# Substitutions in a minibinder against a bacterial tetraphosphatase

The target is bis(5'-nucleosyl)-tetraphosphatase (symmetrical) from a Bacillota bacterium.

Target sequence: MASLQRWVQARLSPSRYAHTSRVVRTAREIADAFGVKAEEAEVAALLHDCARDMSRQVQLRLAEGFGIVISDMELYNPVLLHAPLGAELARRECGVHRESVLNAIRFHTTGRPGMSLLEKVIFVADYIEPGRDFPGVERVRESALVDLDEAMLRALDQTIAYVLERAQLLHPITLETRNDLILRRLKREGCE

Starting binder: MSPEERRAHLAADLEMILRLLAKTPGDDPDRILKLAEAVVDVMKELEDDDDDDYGSRAYYFRRN

Computed backbone of the complex, before any changes:
């Protein structure tokens, strides 16, 4: 853990590392509430932004070298590359081989249909860590330790609304993630 | 980020990419080329003291 912390700190600005540290603590808290392995949550949180401060050009080169798909979504929003690239760096440079941990890094920005509990933990922790102060974050925090799917839905709805308000590209996977969670809710209510 | 911190972070990235390149099998020339191009790009950034934020925050993930 200490060596991973030094590795991450070496490539992040002080403010990004402080954010990362807050995500680690938040992810641990959420993981404990839902019975997710604390060690996996801490490793995924620590590494989730490890590629975030690389320049756009270097991110593109590495993404191409590792066969990461670059669609128009990534071309017009290159910040999205840091999540899948971070997973590759975690595997190749940090010895992370558990696919559950790698997927929590890989999908922490867009989500995906069928997210694991660990993936949801990291997504929500990144969204609500104590340094976040944007409008609506408290509504997500209210659910984060009680109903993780509800916290996810609130975060996704806020993200989609924010993107639409600014006339920005909406990643189709984020919409699919939101609908997957709605479908899970509908199926649960229909069985109960 | 200070100029010295920026250079230290770029040096750490360069070291990492060189390790990735050294670990790449010789039968993967496309990856070798892309990693080598990344090395060149980092070296150019080390020569450029301009502290521009190429990864400016996307609206997609609200500013903190």
């Amino acid at each position: 853990m200490a060596s991973l912390q030094r590795w991450v700190q070496a490539r992040l600005s002080p403010s990004r590392y402080a954010h990362t540290s807050r995500v680690v603590r938040t992810a641990r808290e959420i993981a404990d509430a839902f019975g997710v392995k604390a060690e996996e949550a801490e490793v995924a949180a620590l590494l989730h932004d490890c590629a975030r401060d690389m320049s756009r050009q270097v991110q593109l080169r590495l993404a191409e070298g590792f066969g990461i798909v670059i669609s128009d979504m990534e071309l017009y929003n290159p910040v999205l590359l840091h999540a899948p690239l971070g997973a590759e760096l975690a595997r190749r440079e940090c010895g992370v081989h558990r696919e559950s941990v790698l997927n929590a890094i890989r999908f922490h920005t867009t989500g995906r249909p069928g997210m694991s509990l660990l993936e949801k933990v990291i997504f929500v922790a990144d969204y609500i860590e104590p340094g976040r102060d944007f409008p609506g974050v408290e509504r997500v925090r209210e659910s984060a330790l009680v109903d993780l799917d509800e916290a996810m839905l609130r975060a996704l709805d806020q993200t989609i609304a924010y993107v639409l308000e600014r006339a920005q590209l909406l990643h189709p996977i984020t919409l699919e993630t939101r609908n997957d969670l709605i479908l899970r809710r509908l199926k649960r209510e229909g069985c109960e | 980020m200070s100029p010295e911190e920026r250079r230290a972070h770029l040096a750490a990235d360069l070291e990492m990419i060189l390790r990735l390149l050294a670990k790449t099998p010789g039968d993967d020339p496309d990856r070798i080329l892309k990693l080598a191009e990344a090395v060149v790009d980092v070296m150019k950034e080390l020569e450029d003291d301009d502290d521009d934020d190429y990864g400016s925050r996307a609206y997609y993930f609200r500013r903190n």

All structures and binding effects here, however plausible, are computed rather than measured.

## Design 1

Problem: The starting binder is our baseline. Its K34, in helix 2, lies against target G65 and forms a salt bridge with E64, but sits near the like-charged R61. G55 and R57, in the tail loop, graze target R52. If we introduce K to A at position 34, G to T at 55 and R to D at 57, should we expect improvement?

Solution: Yes, improvement is expected, and this becomes the baseline. A34 rests on target E64, T55 has no stable contact, and D57 pairs with target R52 and touches V79. Relieving repulsion near both target arginines may help, though no substitution is tested alone.

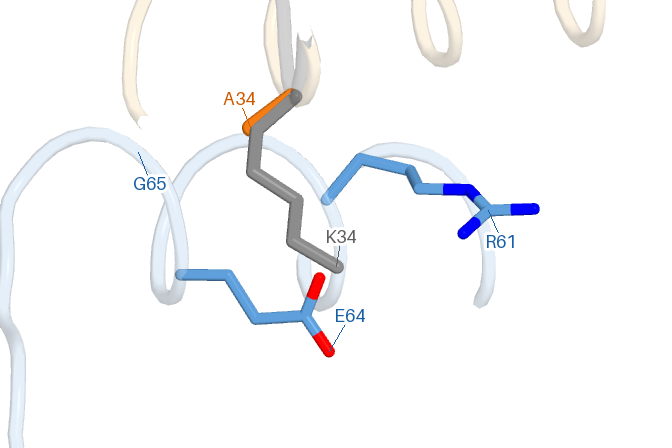
K to A at position 34 beside target R61, E64 and G65, with the old side chain gray, the new one orange and target residues blue. Throughout, dashed lines are the polar contacts of just the one model drawn; some don't hold up in repeat predictions, and the text doesn't count them.

## Design 2

Problem: In helix 1, binder E5 touches target P14, while A12 touches A10 and hydrogen-bonds through its backbone to R11. How would you rate E to R at position 5 with A to L at 12?

Solution: Most likely harmful, so the baseline stays. Both residues keep their packing partners, but the backbone bond disappears, as does the salt bridge from binder D13 to target R11. The bulkier leucine may nudge the helix away.

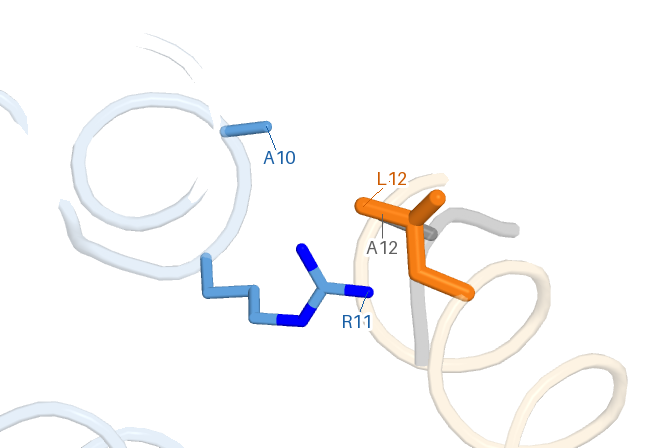
A to L at position 12, with target A10 and R11.

## Design 3

Problem: Binder D13, in helix 1, pairs with target R11, and A34 rests on target E64. What do D to S at position 13 and A to Q at 34 do to affinity?

Solution: They lower predicted affinity sharply, and the baseline stays. The model cannot place this binder reliably. Serine may give up the salt bridge without adding useful packing, or glutamine may fit poorly.

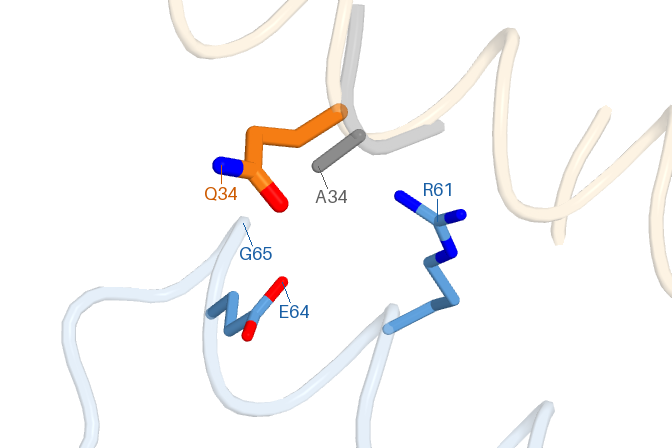
A to Q at position 34, with target R61, E64 and G65.

## Design 4

Problem: Binder R31, in helix 2, lies against target G65 and F66 and hydrogen-bonds to the G65 backbone, near the like-charged R92. Y60, in the tail, has no stable contact. Are R to M at position 31 and Y to T at 60 neutral for binding?

Solution: No, they are predicted to be very detrimental, and we keep the baseline. M31 retains the packing but loses the hydrogen bond, and T60 only brushes target R132. The binder shifts, separating its D13, L20 and A34 from target R11, F66 and E64, respectively. Either substitution could be unsettling the fit.

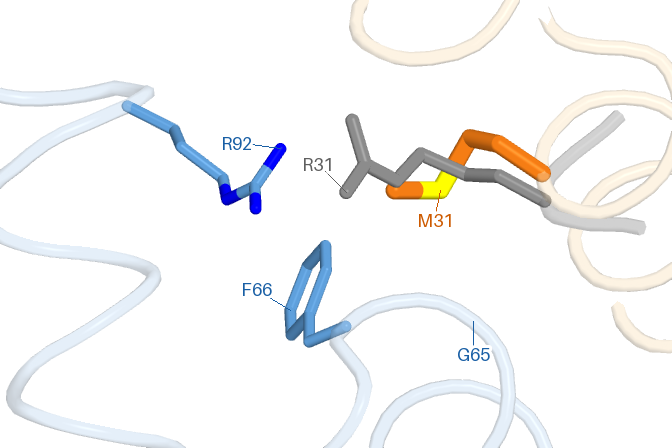
R to M at position 31, with target G65, F66 and R92.

## Design 5

Problem: In helix 1, binder H9 touches target R11 and L12 and hydrogen-bonds to the L12 backbone. R19 pairs with target E93, close to the positive R11. Would H to D at position 9 and R to Y at 19 hurt binding?

Solution: Yes, they are predicted to hurt badly, so the baseline holds. No dependable binding arrangement emerges. Aspartate offers little packing surface and tyrosine cannot form the salt bridge, so both are plausible causes.

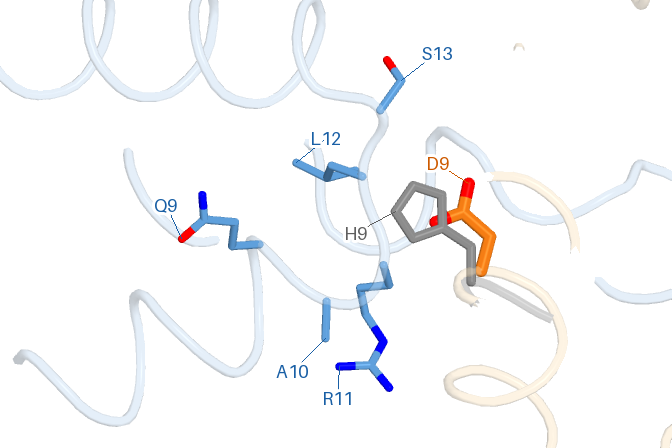
H to D at position 9, overlaid on the baseline pose, with target A10, R11 and L12.

## Design 6

Problem: In helix 1, binder I17 grazes target V58 and L62, while K23 pairs with E93 and hydrogen-bonds to the R92 backbone. Y54, in the tail, has no stable contact. Should we expect improvement from I to L at position 17, K to R at 23 and Y to F at 54?

Solution: No, expect a large decline, and the baseline stays. L17 meets target L62, R23 keeps lysine's interactions, and F54 touches target R56. Minor contacts come and go elsewhere, but none clearly explains the drop.

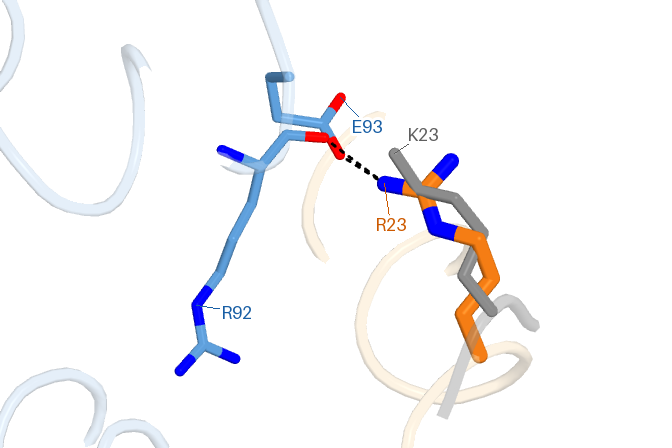
K to R at position 23, with target R92 and E93.

## Design 7

Problem: Binder M16, in helix 1, nestles against target W7, L89 and E93. K23 engages target R92 and E93, and Y60 has no stable partner. How would you rate M to R at position 16, K to E at 23 and Y to L at 60?

Solution: Most likely very harmful, so we keep the baseline. The binder's placement becomes uncertain. Arginine brings charge to a largely hydrophobic patch and glutamate would face the acidic target E93, either of which could contribute.

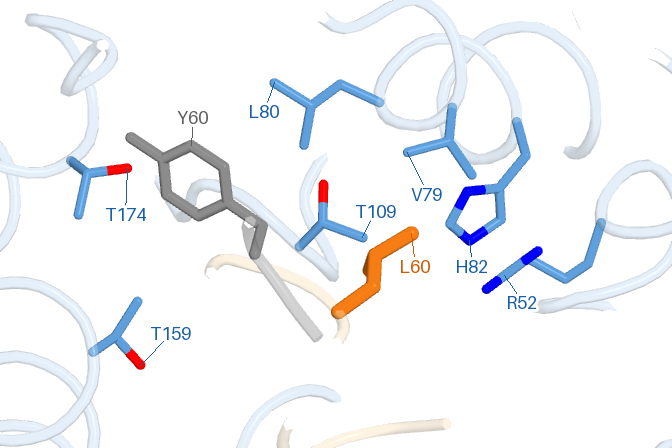
Y to L at position 60, with target V79, L80, T109 and T174.

## Design 8

Problem: Binder H9 contacts target R11 and L12, and M16 covers target W7, L89 and E93. V42, in helix 2, meets target V58. What do H to K at position 9, M to D at 16 and V to K at 42 do to affinity?

Solution: They greatly lower predicted affinity, and the baseline holds. The model finds no convincing complex. Each puts a charge against partly or wholly nonpolar surface, where shedding water is probably costly.

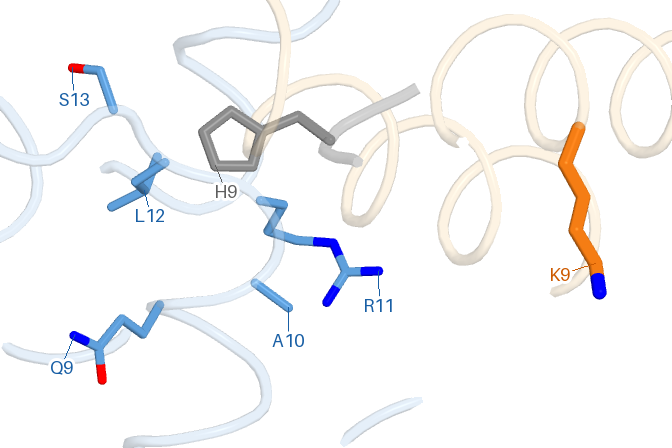
H to K at position 9, overlaid on the baseline pose, with target R11, L12 and S13.

## Design 9

Problem: Binder L20, in helix 1, touches target F66, R92 and E93. E45, in helix 2, hydrogen-bonds to target S55. Are L to A at position 20 and E to Q at 45 neutral for binding?

Solution: Yes, they are predicted to be about neutral, and the baseline stays. A20 reaches only target F66, while Q45 preserves the hydrogen bond. This suggests that neither leucine's full bulk nor glutamate's charge is essential.

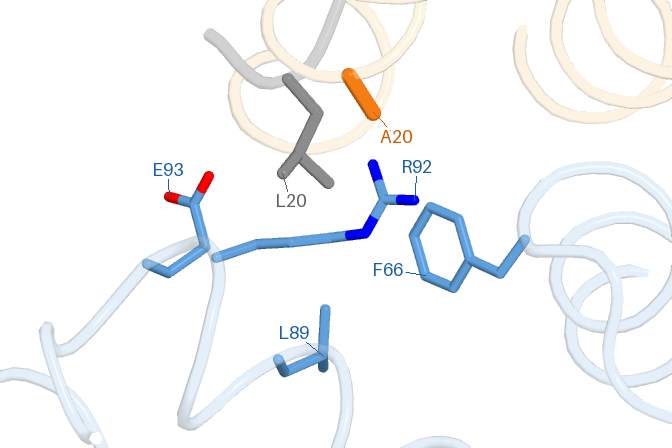
L to A at position 20, with target F66, L89, R92 and E93.

## Design 10

Problem: In helix 1, binder E5 touches target P14, and D13 forms a salt bridge with target R11. Would E to D at position 5 and D to I at 13 hurt binding?

Solution: No, they should actually help, and this becomes the baseline. D5 has no stable contact, I13 settles against target M54, and binder H9 moves its hydrogen bond from the backbone of target L12 to that of D53. Hydrophobic packing may more than repay the lost salt bridge, which serine in design 3 could hardly do. Neither substitution is isolated, however.

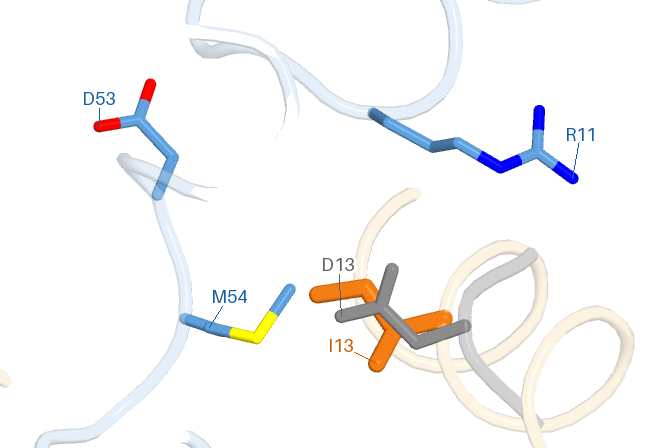
D to I at position 13, with target R11, D53 and M54.

## Design 11

Problem: Binder M1, at the N-terminus, touches target S13, while R63, near the tail's end, has no stable partner. Should we expect improvement from M to L at position 1 and R to L at 63?

Solution: No, expect no meaningful change, so the baseline stays. L1 touches target P14. L63 meets target T109 and Y127 and bonds through its backbone to R132. Losses may offset these gains, including the hydrogen bond from binder R31 to target G65.

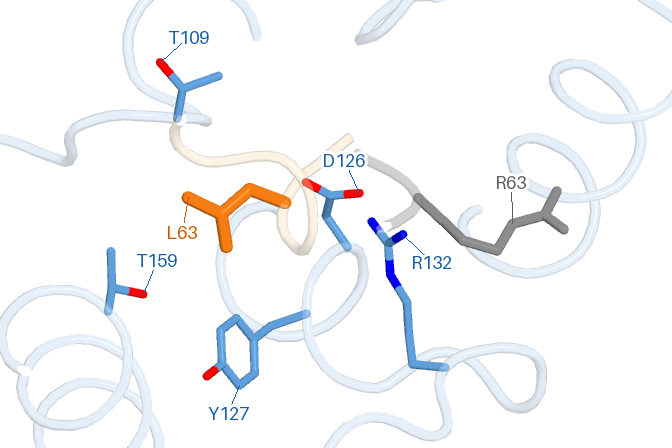
R to L at position 63, with the old binder overlaid on the new pose, beside target T109, Y127 and R132.

## Design 12

Problem: Binder K23 pairs with target E93 and bonds to the R92 backbone. T55, in the tail, skims target S13, R16 and D53. How would you rate K to E at position 23 with T to Q at 55?

Solution: Most likely harmful, and we keep the baseline. E23 loses both interactions and sits near the like-charged target E93, while Q55 only brushes target R56. Binder I13 also leaves target M54. Charge reversal is the likelier cause and would fit design 7 too.

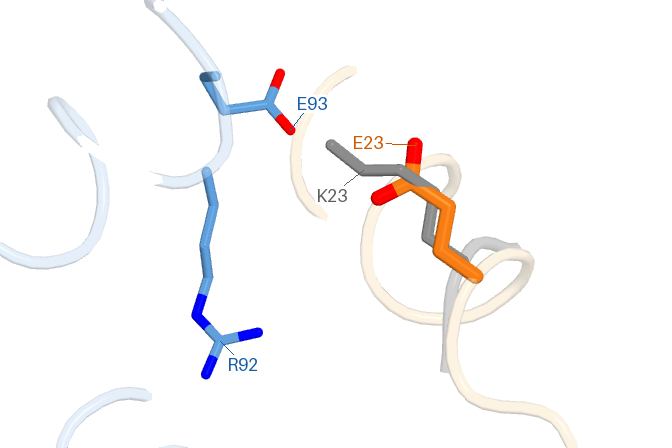
K to E at position 23, with target R92 and E93.

## Design 13

Problem: Binder H9 now touches target R11, L12 and D53, with a hydrogen bond to the D53 backbone. Y54 touches target D53 and M54 and bonds through its backbone to R52. What do H to I at position 9 and Y to W at 54 do to affinity?

Solution: They raise predicted affinity, giving a new baseline. I9 lies along target R11, L12 and S13. W54 spreads across target D53, M54 and S55, with a backbone bond to R56. Nonpolar packing at 9 may suit this loop better than the charges in designs 5 and 8, and tryptophan offers more surface than tyrosine or phenylalanine. Either could account for the gain.

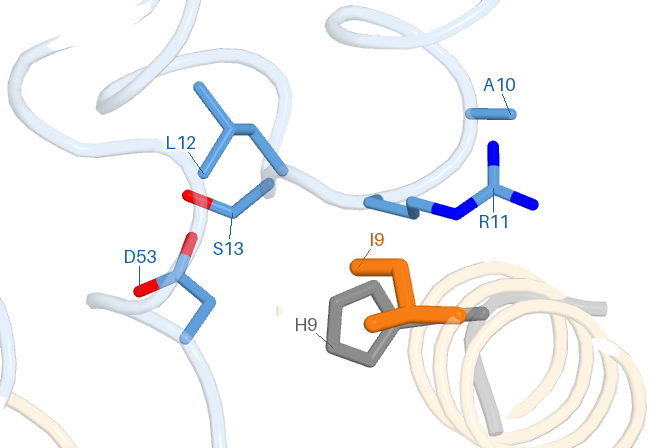
H to I at position 9, with target R11, L12, S13 and D53.

## Design 14

Problem: Binder L35, in helix 2, rests on target G65, and the terminal N64 grazes target R16 and R52. Are L to F at position 35 and N to Q at 64 neutral for binding?

Solution: No, they are predicted to be strongly detrimental, so the baseline holds. No reliable complex emerges. Since the terminal change is mild, the rigid ring may be the trouble, crowding the target backbone or the binder's own helices.

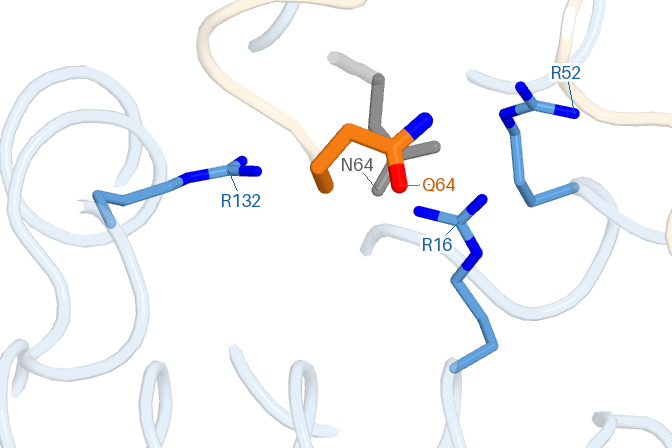
N to Q at position 64, with target R16, R52 and R132.

## Design 15

Problem: Binder L35 lies against target G65, and R63 has no stable contact. Would L to Q at position 35 and R to M at 63 hurt binding?

Solution: Yes, they are predicted to hurt severely, and the baseline stays. The model cannot settle on a placement. Position 63 accepts leucine in design 11, so suspicion falls on 35, which may need both leucine's shape and its hydrophobicity.

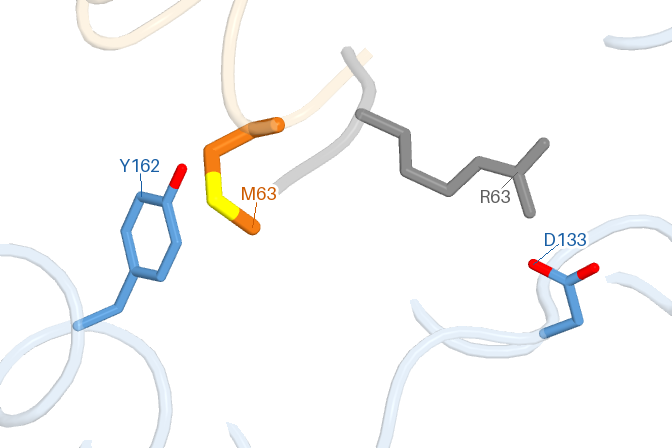
R to M at position 63, overlaid on the baseline pose, with target D133 and Y162.

## Design 16

Problem: In the tail, binder D53 grazes target R56, and F61 grazes target Y162. Should we expect improvement from D to G at position 53 and F to R at 61?

Solution: No, expect no meaningful change, and we keep the baseline. G53 skims target S55 and R56, R61 of the binder meets target Y127, and binder D57 loses target V79. Both replaced side chains probably contribute little.

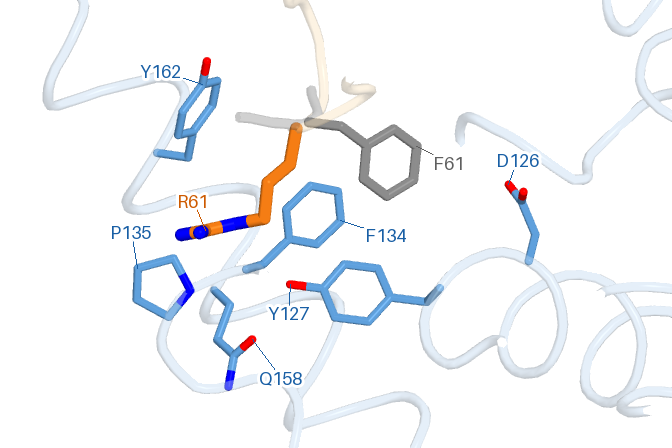
F to R at position 61, with target D126, Y127 and Y162.

## What this target wants from a binder

Design 13 is the best overall, with predicted binding far better than the start. It carries the substitutions from designs 1, 10 and 13.

Final binder: MSPEDRRAILAAILEMILRLLAKTPGDDPDRILALAEAVVDVMKELEDDDDDDWTSDAYYFRRN

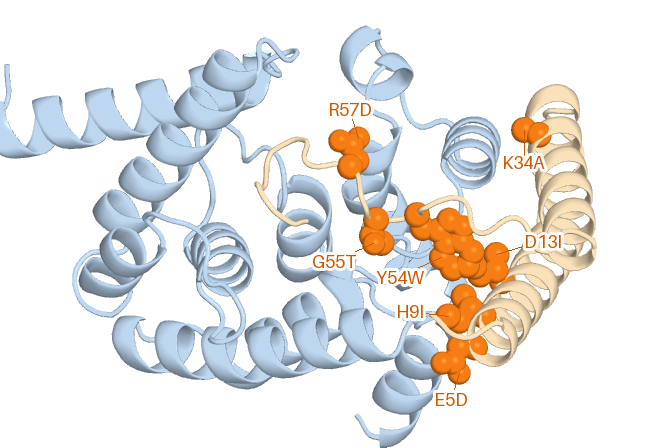
The final complex, with the target pale blue, the binder pale orange and side chains that differ from the start as orange spheres.

In helix 1, the predictions favor nonpolar side chains: I9 along target R11 to S13, a small A12 against A10, I13 on M54, and M16 on W7 and L89. Binder R19 and K23 supply positive charge for target E93.

In helix 2, they favor a small A34 beside target E64, L35 on G65 and V42 on V58. Binder E37 and D41 pair with target R61, though neither is varied here.

In the tail, the favored design lays W54 across target D53 to S55. Its Y59 and Y60 pack and hydrogen-bond around target L169 and T174, although Y60's contacts vary between baselines. Binder positions 1, 20, 45, 53, 61 and 63 tolerate at least some change.

The predictions argue against charge at binder positions 9, 16 and 42, an acid at 23, and replacing L35. Even conservative swaps can be costly, as design 6 suggests. Because substitutions always come in groups, each single-position preference remains an inference.